# Designing a minibinder for ribosomal protein S25e

The target is 30S ribosomal protein S25e from a Thermoprotei archaeon.

Target sequence: MGGTKKKTISQMEKQQKLKERKEKEKAERERRKREEKEQRDRSVKMVAASEEQIKIIEQEALNNGYVTPYTVASKLNVRLSVAKILLRDAEARGVIRLVSKSPRAIIYAPAKVAVAASAK

Starting binder: SMFVRASRRLARAMIRRGKRNMARSFLRFLDDIRNGRYPDDEDEPGVSDEMMMRDYRDIIRAMRRILAQ

This is the structural model for those sequences.
């Protein structure tokens, strides 16, 4: 009787079942991520900037001196792509102005308060 | 790195001008980027190192412009 034994058929079946279970769990996790992404994408399609959301964006810009899609996404609990849409709408309404255009460096500043300080 | 030093210098300048909210928000934003907590999780994958370096430069330039106002 050697100290090194070949795996039995039962041990090989257990290993194979463990691999299959791991692959199923991985597939389930990926499917769940996909469903969450689809639900978030649905929310992006339905988003129109409300007056409340525009006020929050304006106040964030005034409080911090600037605002980014990250700030809006965190504050309003929306995806980054939704935050970019909201900021574009806020800019169109004249409450903020674009300072930087880079995809991850999109930075806005308050449109009026940033220039109102030029009075003596 | 050079961007880290420039960012900390800019945050101190914000604080010296009484813009503590701006500095806090800016440092949090940079910390999120450094630690890989991107706001854009799966919408735009595949950002290259060159694009990231360009984004950092644009961030610093934009924040300096806002602070100078």
């Amino acid at each position: 009787m050697g100290g090194t034994k070949k795996k039995t058929i039962s041990q090989m079946e257990k290993q194979q079942k463990l691999k299959e279970r791991k692959e199923k769990e991985k597939a389930e996790r990926e499917r769940r991520k996909r469903e969450e992404k689809e639900q978030r994408d649905r929310s992006v399609k339905m988003v129109a900037a409300s007056e409340e959301q525009i006020k929050i964006i304006e106040q964030e810009a005034l409080n911090n001196g600037y605002v980014t899609p990250y700030t809006v996404a965190s504050k309003l609990n929306v995806r980054l792509s939704v935050a970019k849409i909201l900021l574009r709408d806020a800019e169109a309404r004249g409450v903020i102005r674009l300072v930087s255009k880079s995809p991850r460096a999109i930075i806005y500043a308050p449109a009026k308060v940033a220039v109102a300080a030029s009075a003596k | 790195s050079m961007f880290v030093r420039a960012s900390r210098r800019l945050a101190r300048a914000m604080i010296r001008r009484g813009k503590r909210n701006m500095a806090r928000s800016f440092l949090r934003f940079l910390d999120d980027i450094r630690n890989g907590r991107y706001p854009d999780d799966e919408d735009e994958p595949g950002v290259s190192d060159e694009m990231m370096m360009r984004d950092y430069r644009d961030i610093i330039r934009a924040m300096r412009r806002i602070l100078a106002q």

Nothing here is measured: every structure and every effect on binding is a model's prediction.

## The helices and the target's two tyrosines

The first mutant changes asparagine 21 to aspartate in helix 2, aspartate 43 to glutamate in the long loop, and the terminal glutamine 69 to isoleucine. According to the prediction, it binds worse than the starting design, our first baseline. Ile69 cannot keep glutamine's hydrogen bond to target Arg97, and binder Asp32 loses its bond to target Tyr70. Position 21 stays marginal and position 43 has no lasting contact, but no single swap can be blamed.

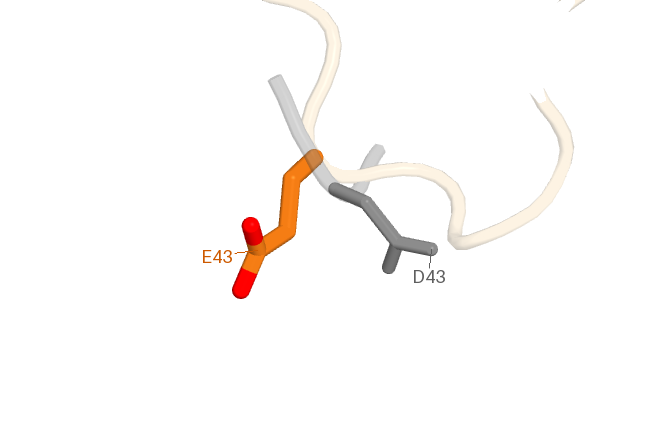
Aspartate 43 to glutamate, with the old binder overlaid on the new pose: the old side chain is gray, the new one orange, and target residues, blue elsewhere, are too distant to draw. Only one of the repeated predictions is pictured each time, with dashes for its possible hydrogen bonds; the text counts only contacts that most of the models share.

Next comes methionine 63 to leucine, in helix 3. Its predicted affinity comes out behind the baseline. Methionine lies against target Tyr66 and Ile107, whereas leucine reaches only Tyr66, and contacts with target Thr68 and Ala109 disappear elsewhere. Both side chains are hydrophobic, so methionine's length and flexibility probably matter.

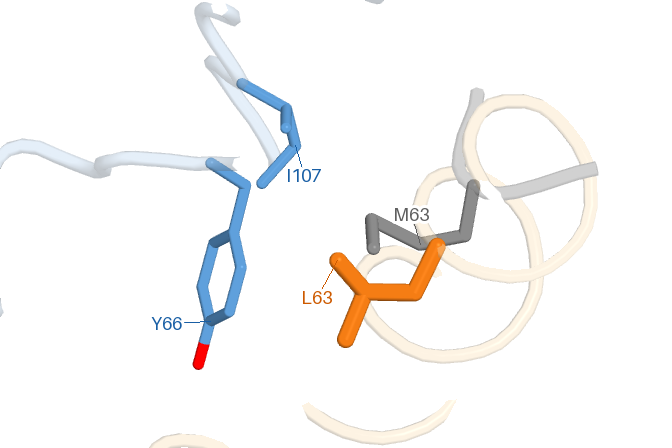
Methionine 63 to leucine, beside target Tyr66 and Ile107.

Asparagine 21 to aspartate now accompanies phenylalanine 29 to leucine in helix 2 and proline 39 to leucine in the loop. Our calculations indicate that the set disfavors complex formation. Leu29 only grazes target Thr68, where phenylalanine rests, and Leu39 gives up proline's contact with target Tyr70. Losing proline may also loosen the loop.

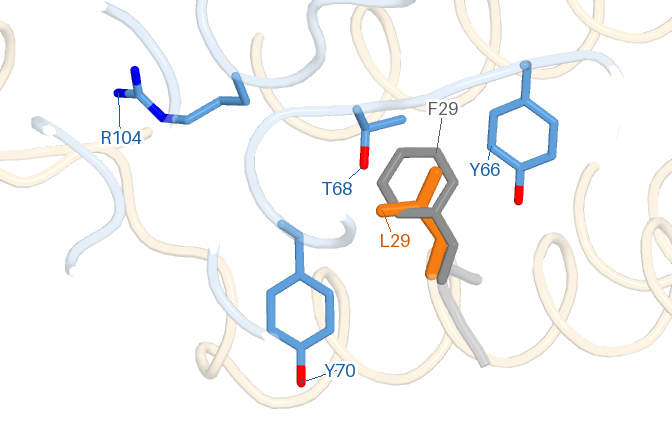
Phenylalanine 29 to leucine, with target Tyr66, Thr68 and Tyr70.

With proline 39 to glutamate and glutamate 44 to arginine in the loop, plus alanine 62 to arginine in helix 3, predicted affinity falls sharply. The model cannot place this mutant reliably, so we know only the old contacts. Pro39 meets target Tyr70, Glu44 pairs with target Lys84, and Ala62 fits against target Val99 and Ile107. Charge repulsion and crowding are both plausible.

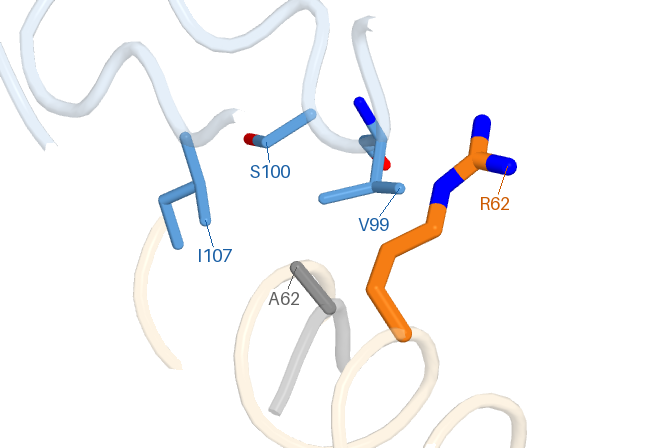
Alanine 62 to arginine, near target Val99, Ser100 and Ile107.

The next swaps are serine 25 to valine in helix 2 and aspartate 41 to glutamate in the loop. The model says they weaken the interface, though it leaves the binding geometry uncertain. In the baseline, Asp41 only brushes target Arg79, while Ser25 sits against target Asn64 and Tyr66 and hydrogen-bonds to the latter. Valine's lack of a hydroxyl is one possible cost.

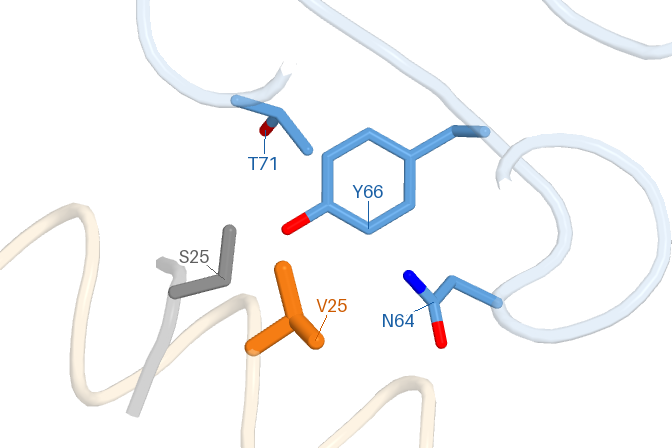
Serine 25 to valine, with target Asn64, Tyr66 and Thr71.

Phenylalanine 29 to leucine returns on its own. It raises predicted affinity, and this mutant becomes the baseline. Leucine makes only light contact with target Tyr66 and Thr68, but binder Tyr38 now settles against target Tyr70. The smaller side chain may give the loop room to approach. The earlier triple mutant therefore probably suffers from its other swaps, or from the combination.

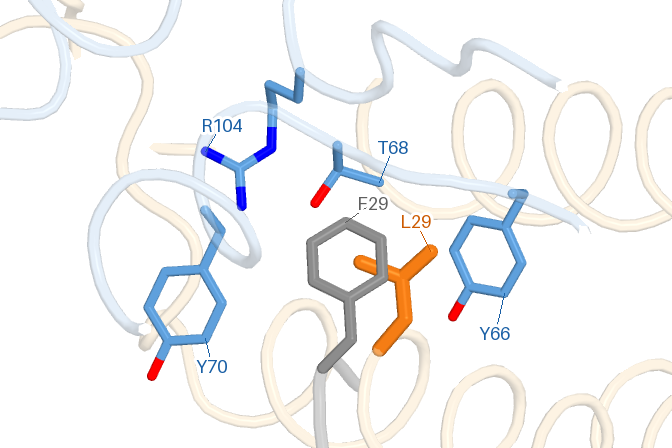
Phenylalanine 29 to leucine, among target Tyr66, Thr68, Tyr70 and Arg104.

## The end of helix 3 and the edges of the site

Take isoleucine 66 to phenylalanine, late in helix 3. According to the prediction, this mutant binds worse than the baseline. The ring keeps isoleucine's contacts with target Val99 and Ala109, but binder Arg65 loses its hydrogen bond to the Val99 backbone. The extra bulk may shift the helix, at a cost that new contacts with target Gly65 and Arg79 do not repay.

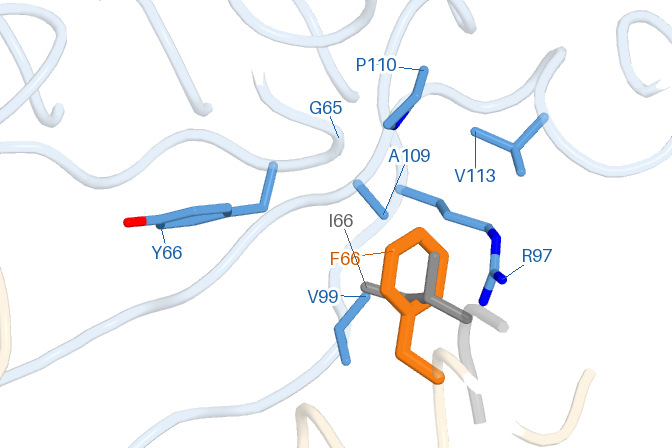
Isoleucine 66 to phenylalanine, near target Tyr66, Val99 and Ala109.

For tyrosine 38 to methionine, in the loop, computed affinity comes out about even with the baseline. Methionine keeps the contact with target Tyr70 and drops the one with target Arg104, suggesting that an aromatic ring is dispensable here. The baseline retains tyrosine.

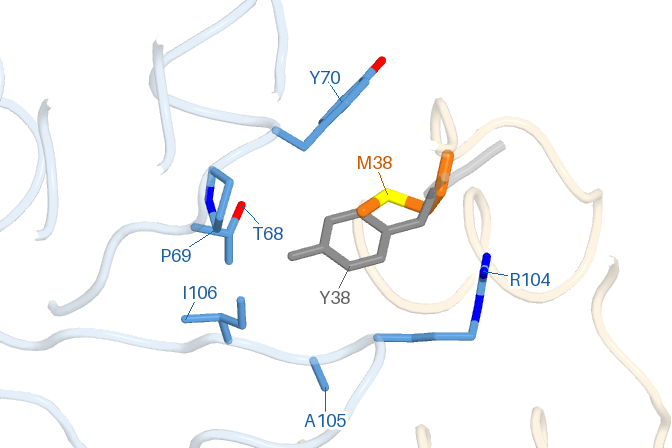
Tyrosine 38 to methionine, with target Pro69, Tyr70 and Arg104.

Now combine phenylalanine 26 to aspartate in helix 2, valine 47 to threonine in the loop, and arginine 65 to asparagine in helix 3. Our calculations indicate that this strongly disfavors complex formation. No trustworthy arrangement emerges. In the baseline, Phe26 makes a backbone hydrogen bond with target Tyr66, Val47 touches target Arg104, and Arg65 bonds to target Val99. Aspartate could disturb the binder's own packing and asparagine could be too short, but both are conjectures.

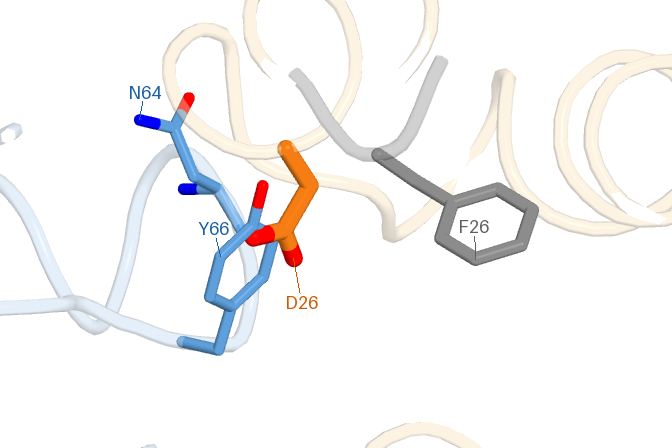
Phenylalanine 26 to aspartate, overlaid on the earlier design's pose, near target Asn64 and Tyr66.

With asparagine 21 to leucine and aspartate 32 to leucine, both in helix 2, expected affinity falls. Position 21 still only skims target Asn63 and Asn64, while position 32 loses its hold on target Tyr70. Binder Glu44 gains a salt bridge to target Arg104, apparently too little to compensate. Neither leucine turns its hydrophobicity into new packing.

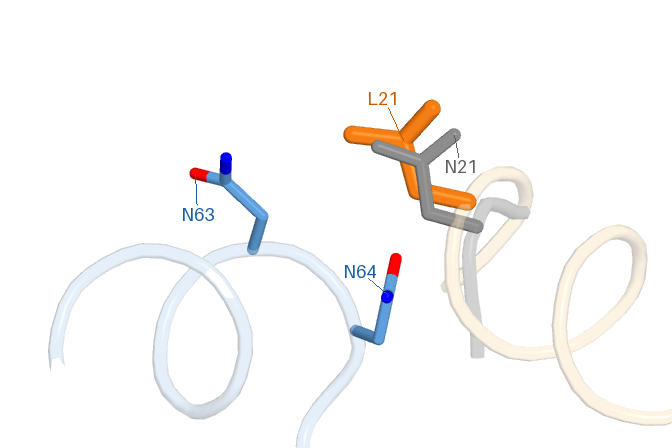
Asparagine 21 to leucine, beside target Asn63 and Asn64.

Arginine 17 to glutamate in helix 1 comes with aspartate 58 to arginine and isoleucine 66 to methionine in helix 3. The model says they greatly weaken the interface. Position 17 remains out of contact, and position 58 still touches target Ser102. Met66 leaves target Val99 and Ala109 for target Tyr66. Vacating that patch may hurt, as may placing Arg58 near a positively charged target surface.

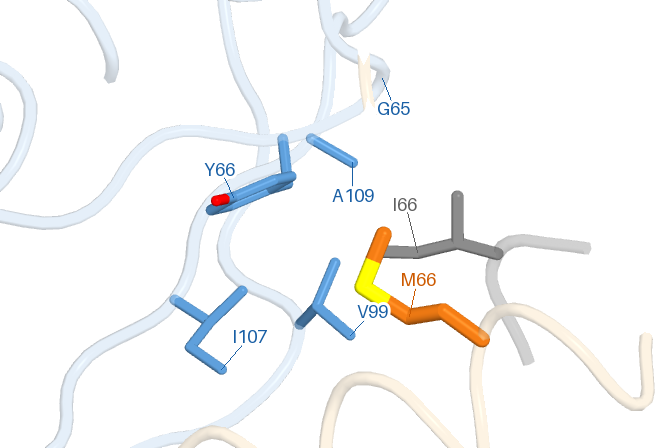
Isoleucine 66 to methionine, among target Tyr66, Val99, Ile107 and Ala109.

## Around the target's Arg104

The next mutant carries glutamate 44 to leucine in the loop, with methionine 51 to aspartate and aspartate 55 to methionine in helix 3. Relative to the baseline, it raises predicted affinity greatly, and all three swaps are kept. Where Glu44 only brushes target Pro103, Leu44 lies against Pro103 and Arg104 and makes a backbone hydrogen bond to that arginine. The salt bridge to Arg104 passes from binder position 55 to Asp51, while Met55 keeps the packing.

Arginine has a charged tip on a hydrocarbon stem, so an acid flanked by hydrophobic groups plausibly suits it. Elsewhere, binder Glu42 and Asp43 gain salt bridges to target Arg79 and Lys84, respectively, and binder Leu29 reaches target Tyr70. The credit belongs to the swaps as a set.

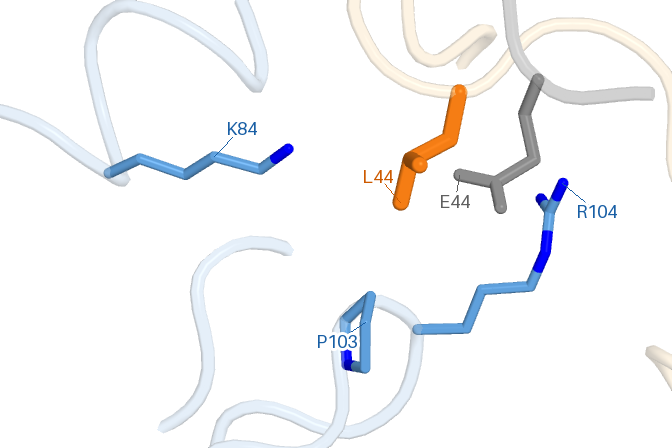
Glutamate 44 to leucine, with target Lys84, Pro103 and Arg104.

Farther along the loop are glycine 46 to proline and valine 47 to methionine. According to the prediction, this mutant binds better, and it becomes the baseline. Met47 rests against target Arg104, which valine by now hardly reaches. Backbone hydrogen bonding to Arg104 moves from binder positions 44 and 46 to Pro45. Binder Tyr38 gains target Leu80, although Gln69 releases target Arg97. Proline may stiffen the loop while methionine adds reach, but their effects are not separated.

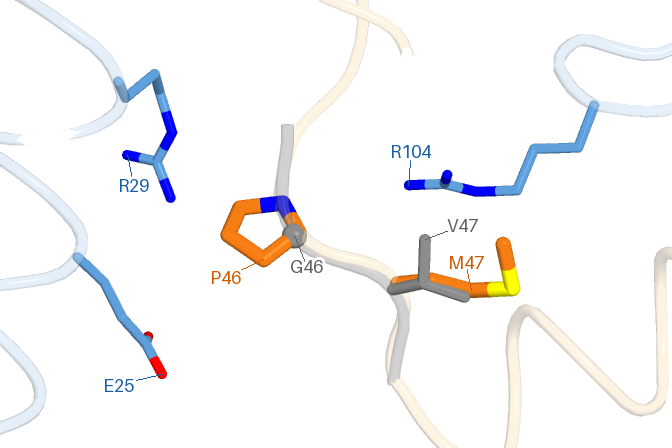
Glycine 46 to proline and valine 47 to methionine, with the old binder overlaid on the new pose, near target Glu25, Arg29 and Arg104.

## The target's strands and flanking loops

For arginine 65 to tyrosine, in helix 3, modelled affinity comes out roughly level with the baseline, which keeps arginine. Tyrosine still leans on target Val99 but makes no hydrogen bond to its backbone. That bond seems replaceable, perhaps by packing from the ring.

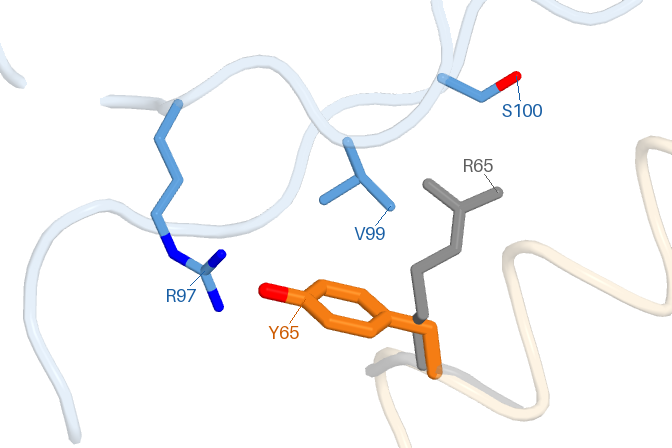
Arginine 65 to tyrosine, beside target Arg97, Val99 and Ser100.

Consider leucine 29 to alanine in helix 2, glutamate 42 to arginine in the loop, and aspartate 51 to glutamate in helix 3. Our calculations indicate that they strongly disfavor complex formation. Ala29 no longer reaches target Tyr70, and Arg42 confronts target Arg79 with a like charge in place of a salt bridge. Glu51, though still acidic, loses the bridge to target Arg104. Contacts with target Leu80 and Lys84 also go, so the damage may have several sources.

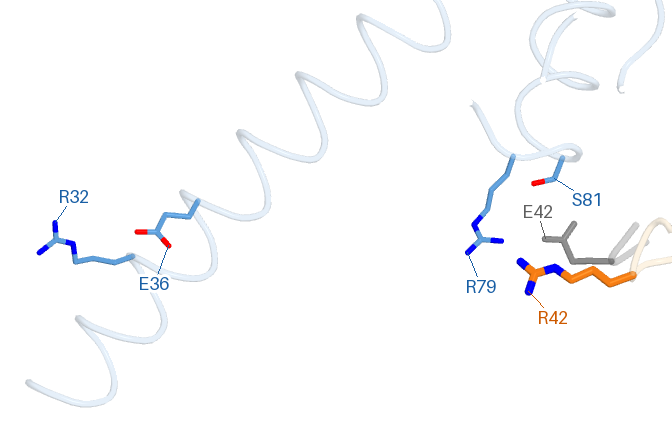
Glutamate 42 to arginine, near target Arg32, Glu36 and Arg79.

With isoleucine 66 to alanine alone, predicted affinity falls steeply. Alanine scarcely reaches target Val99 and loses target Ala109. Binder Tyr38 and Asp51 also lose packing, although Gln69 regains target Arg97. Read alongside the phenylalanine mutant, this suggests that the end of helix 3 needs a hydrophobic side chain of a particular size and shape.

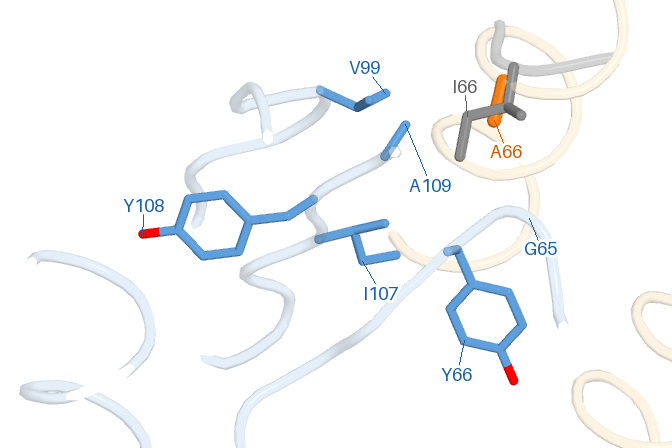
Isoleucine 66 to alanine, facing target Val99, Ile107 and Ala109.

Methionine 22 to asparagine and leucine 29 to isoleucine in helix 2 join arginine 37 to tryptophan in the loop. The model says they weaken the interface severely. Asn22 hydrogen-bonds to the backbone of target Asn64 but loses methionine's contact with target Tyr66. Binder Ser25 likewise trades a bond to Tyr66 for one to Asn64, and binder Ile66 loses target Ala109. Ile29 touches both target tyrosines, while Trp37 stays peripheral. The new polar contacts may be poor substitutes for the lost packing.

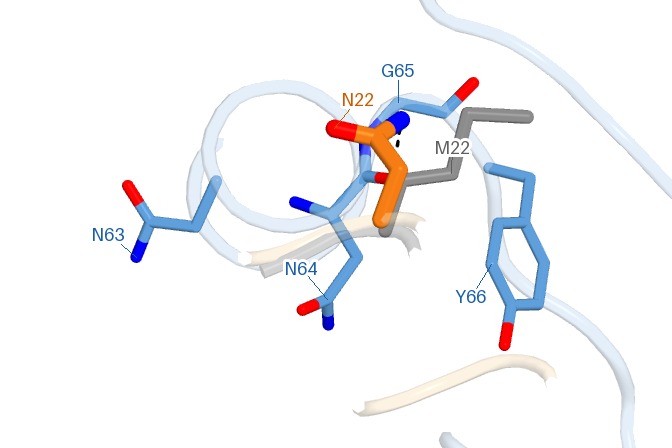
Methionine 22 to asparagine, with target Asn64, Gly65 and Tyr66.

Phenylalanine 26 to histidine in helix 2 is paired with methionine 55 to tryptophan in helix 3. Against the baseline, the pair lowers predicted affinity. His26 preserves the backbone hydrogen bond with target Tyr66. Trp55 adds contact with target Ala105 and a bond to the backbone of target Arg104, but binder Asp51 loses its packing and salt bridge there. The large ring may displace that partnership, though histidine could also contribute.

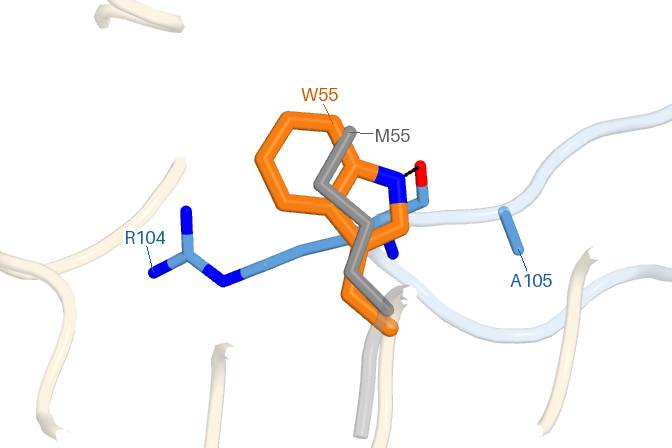
Methionine 55 to tryptophan, beside target Arg104 and Ala105.

## The whole interface

The best design carries phenylalanine 29 to leucine, glutamate 44 to leucine, glycine 46 to proline, valine 47 to methionine, methionine 51 to aspartate and aspartate 55 to methionine. It is predicted to bind far better than the start, with a confidently modelled interface.

Final binder: SMFVRASRRLARAMIRRGKRNMARSFLRLLDDIRNGRYPDDEDLPPMSDEDMMRMYRDIIRAMRRILAQ

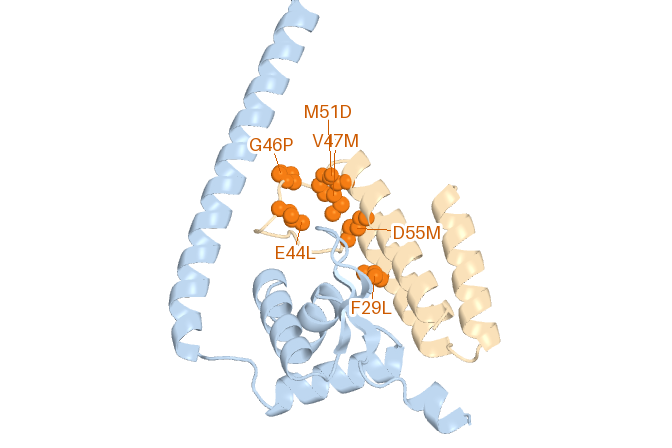
The final complex, with the target pale blue, the binder pale orange and side chains that differ from the start as orange spheres.

The predictions favor a binder that surrounds target Arg104 with hydrophobic side chains at 44, 47 and 55 and an aspartate at 51. They also favor an acidic loop, with binder positions 40 to 43 pairing with target Arg32, Arg79 and Lys84.

On helix 3, the preferred set is a small Ala62, a flexible Met63 and a branched Ile66, together covering target Val99, Ile107 and Ala109. On helix 2, it is Met22 and a hydrogen-bonding Ser25 against target Tyr66, with Leu29 and Asp32 joining the loop's Tyr38 and Pro39 around target Tyr70. Binder position 38 tolerates methionine, and position 65 tolerates tyrosine.

The clearest predicted penalties come from shrinking or enlarging binder Ile66 and from leucine at 63. Less directly, the combined swaps argue against positive charges in the acidic loop, polar replacements at 22 and 26, and extra bulk at 55 and 62.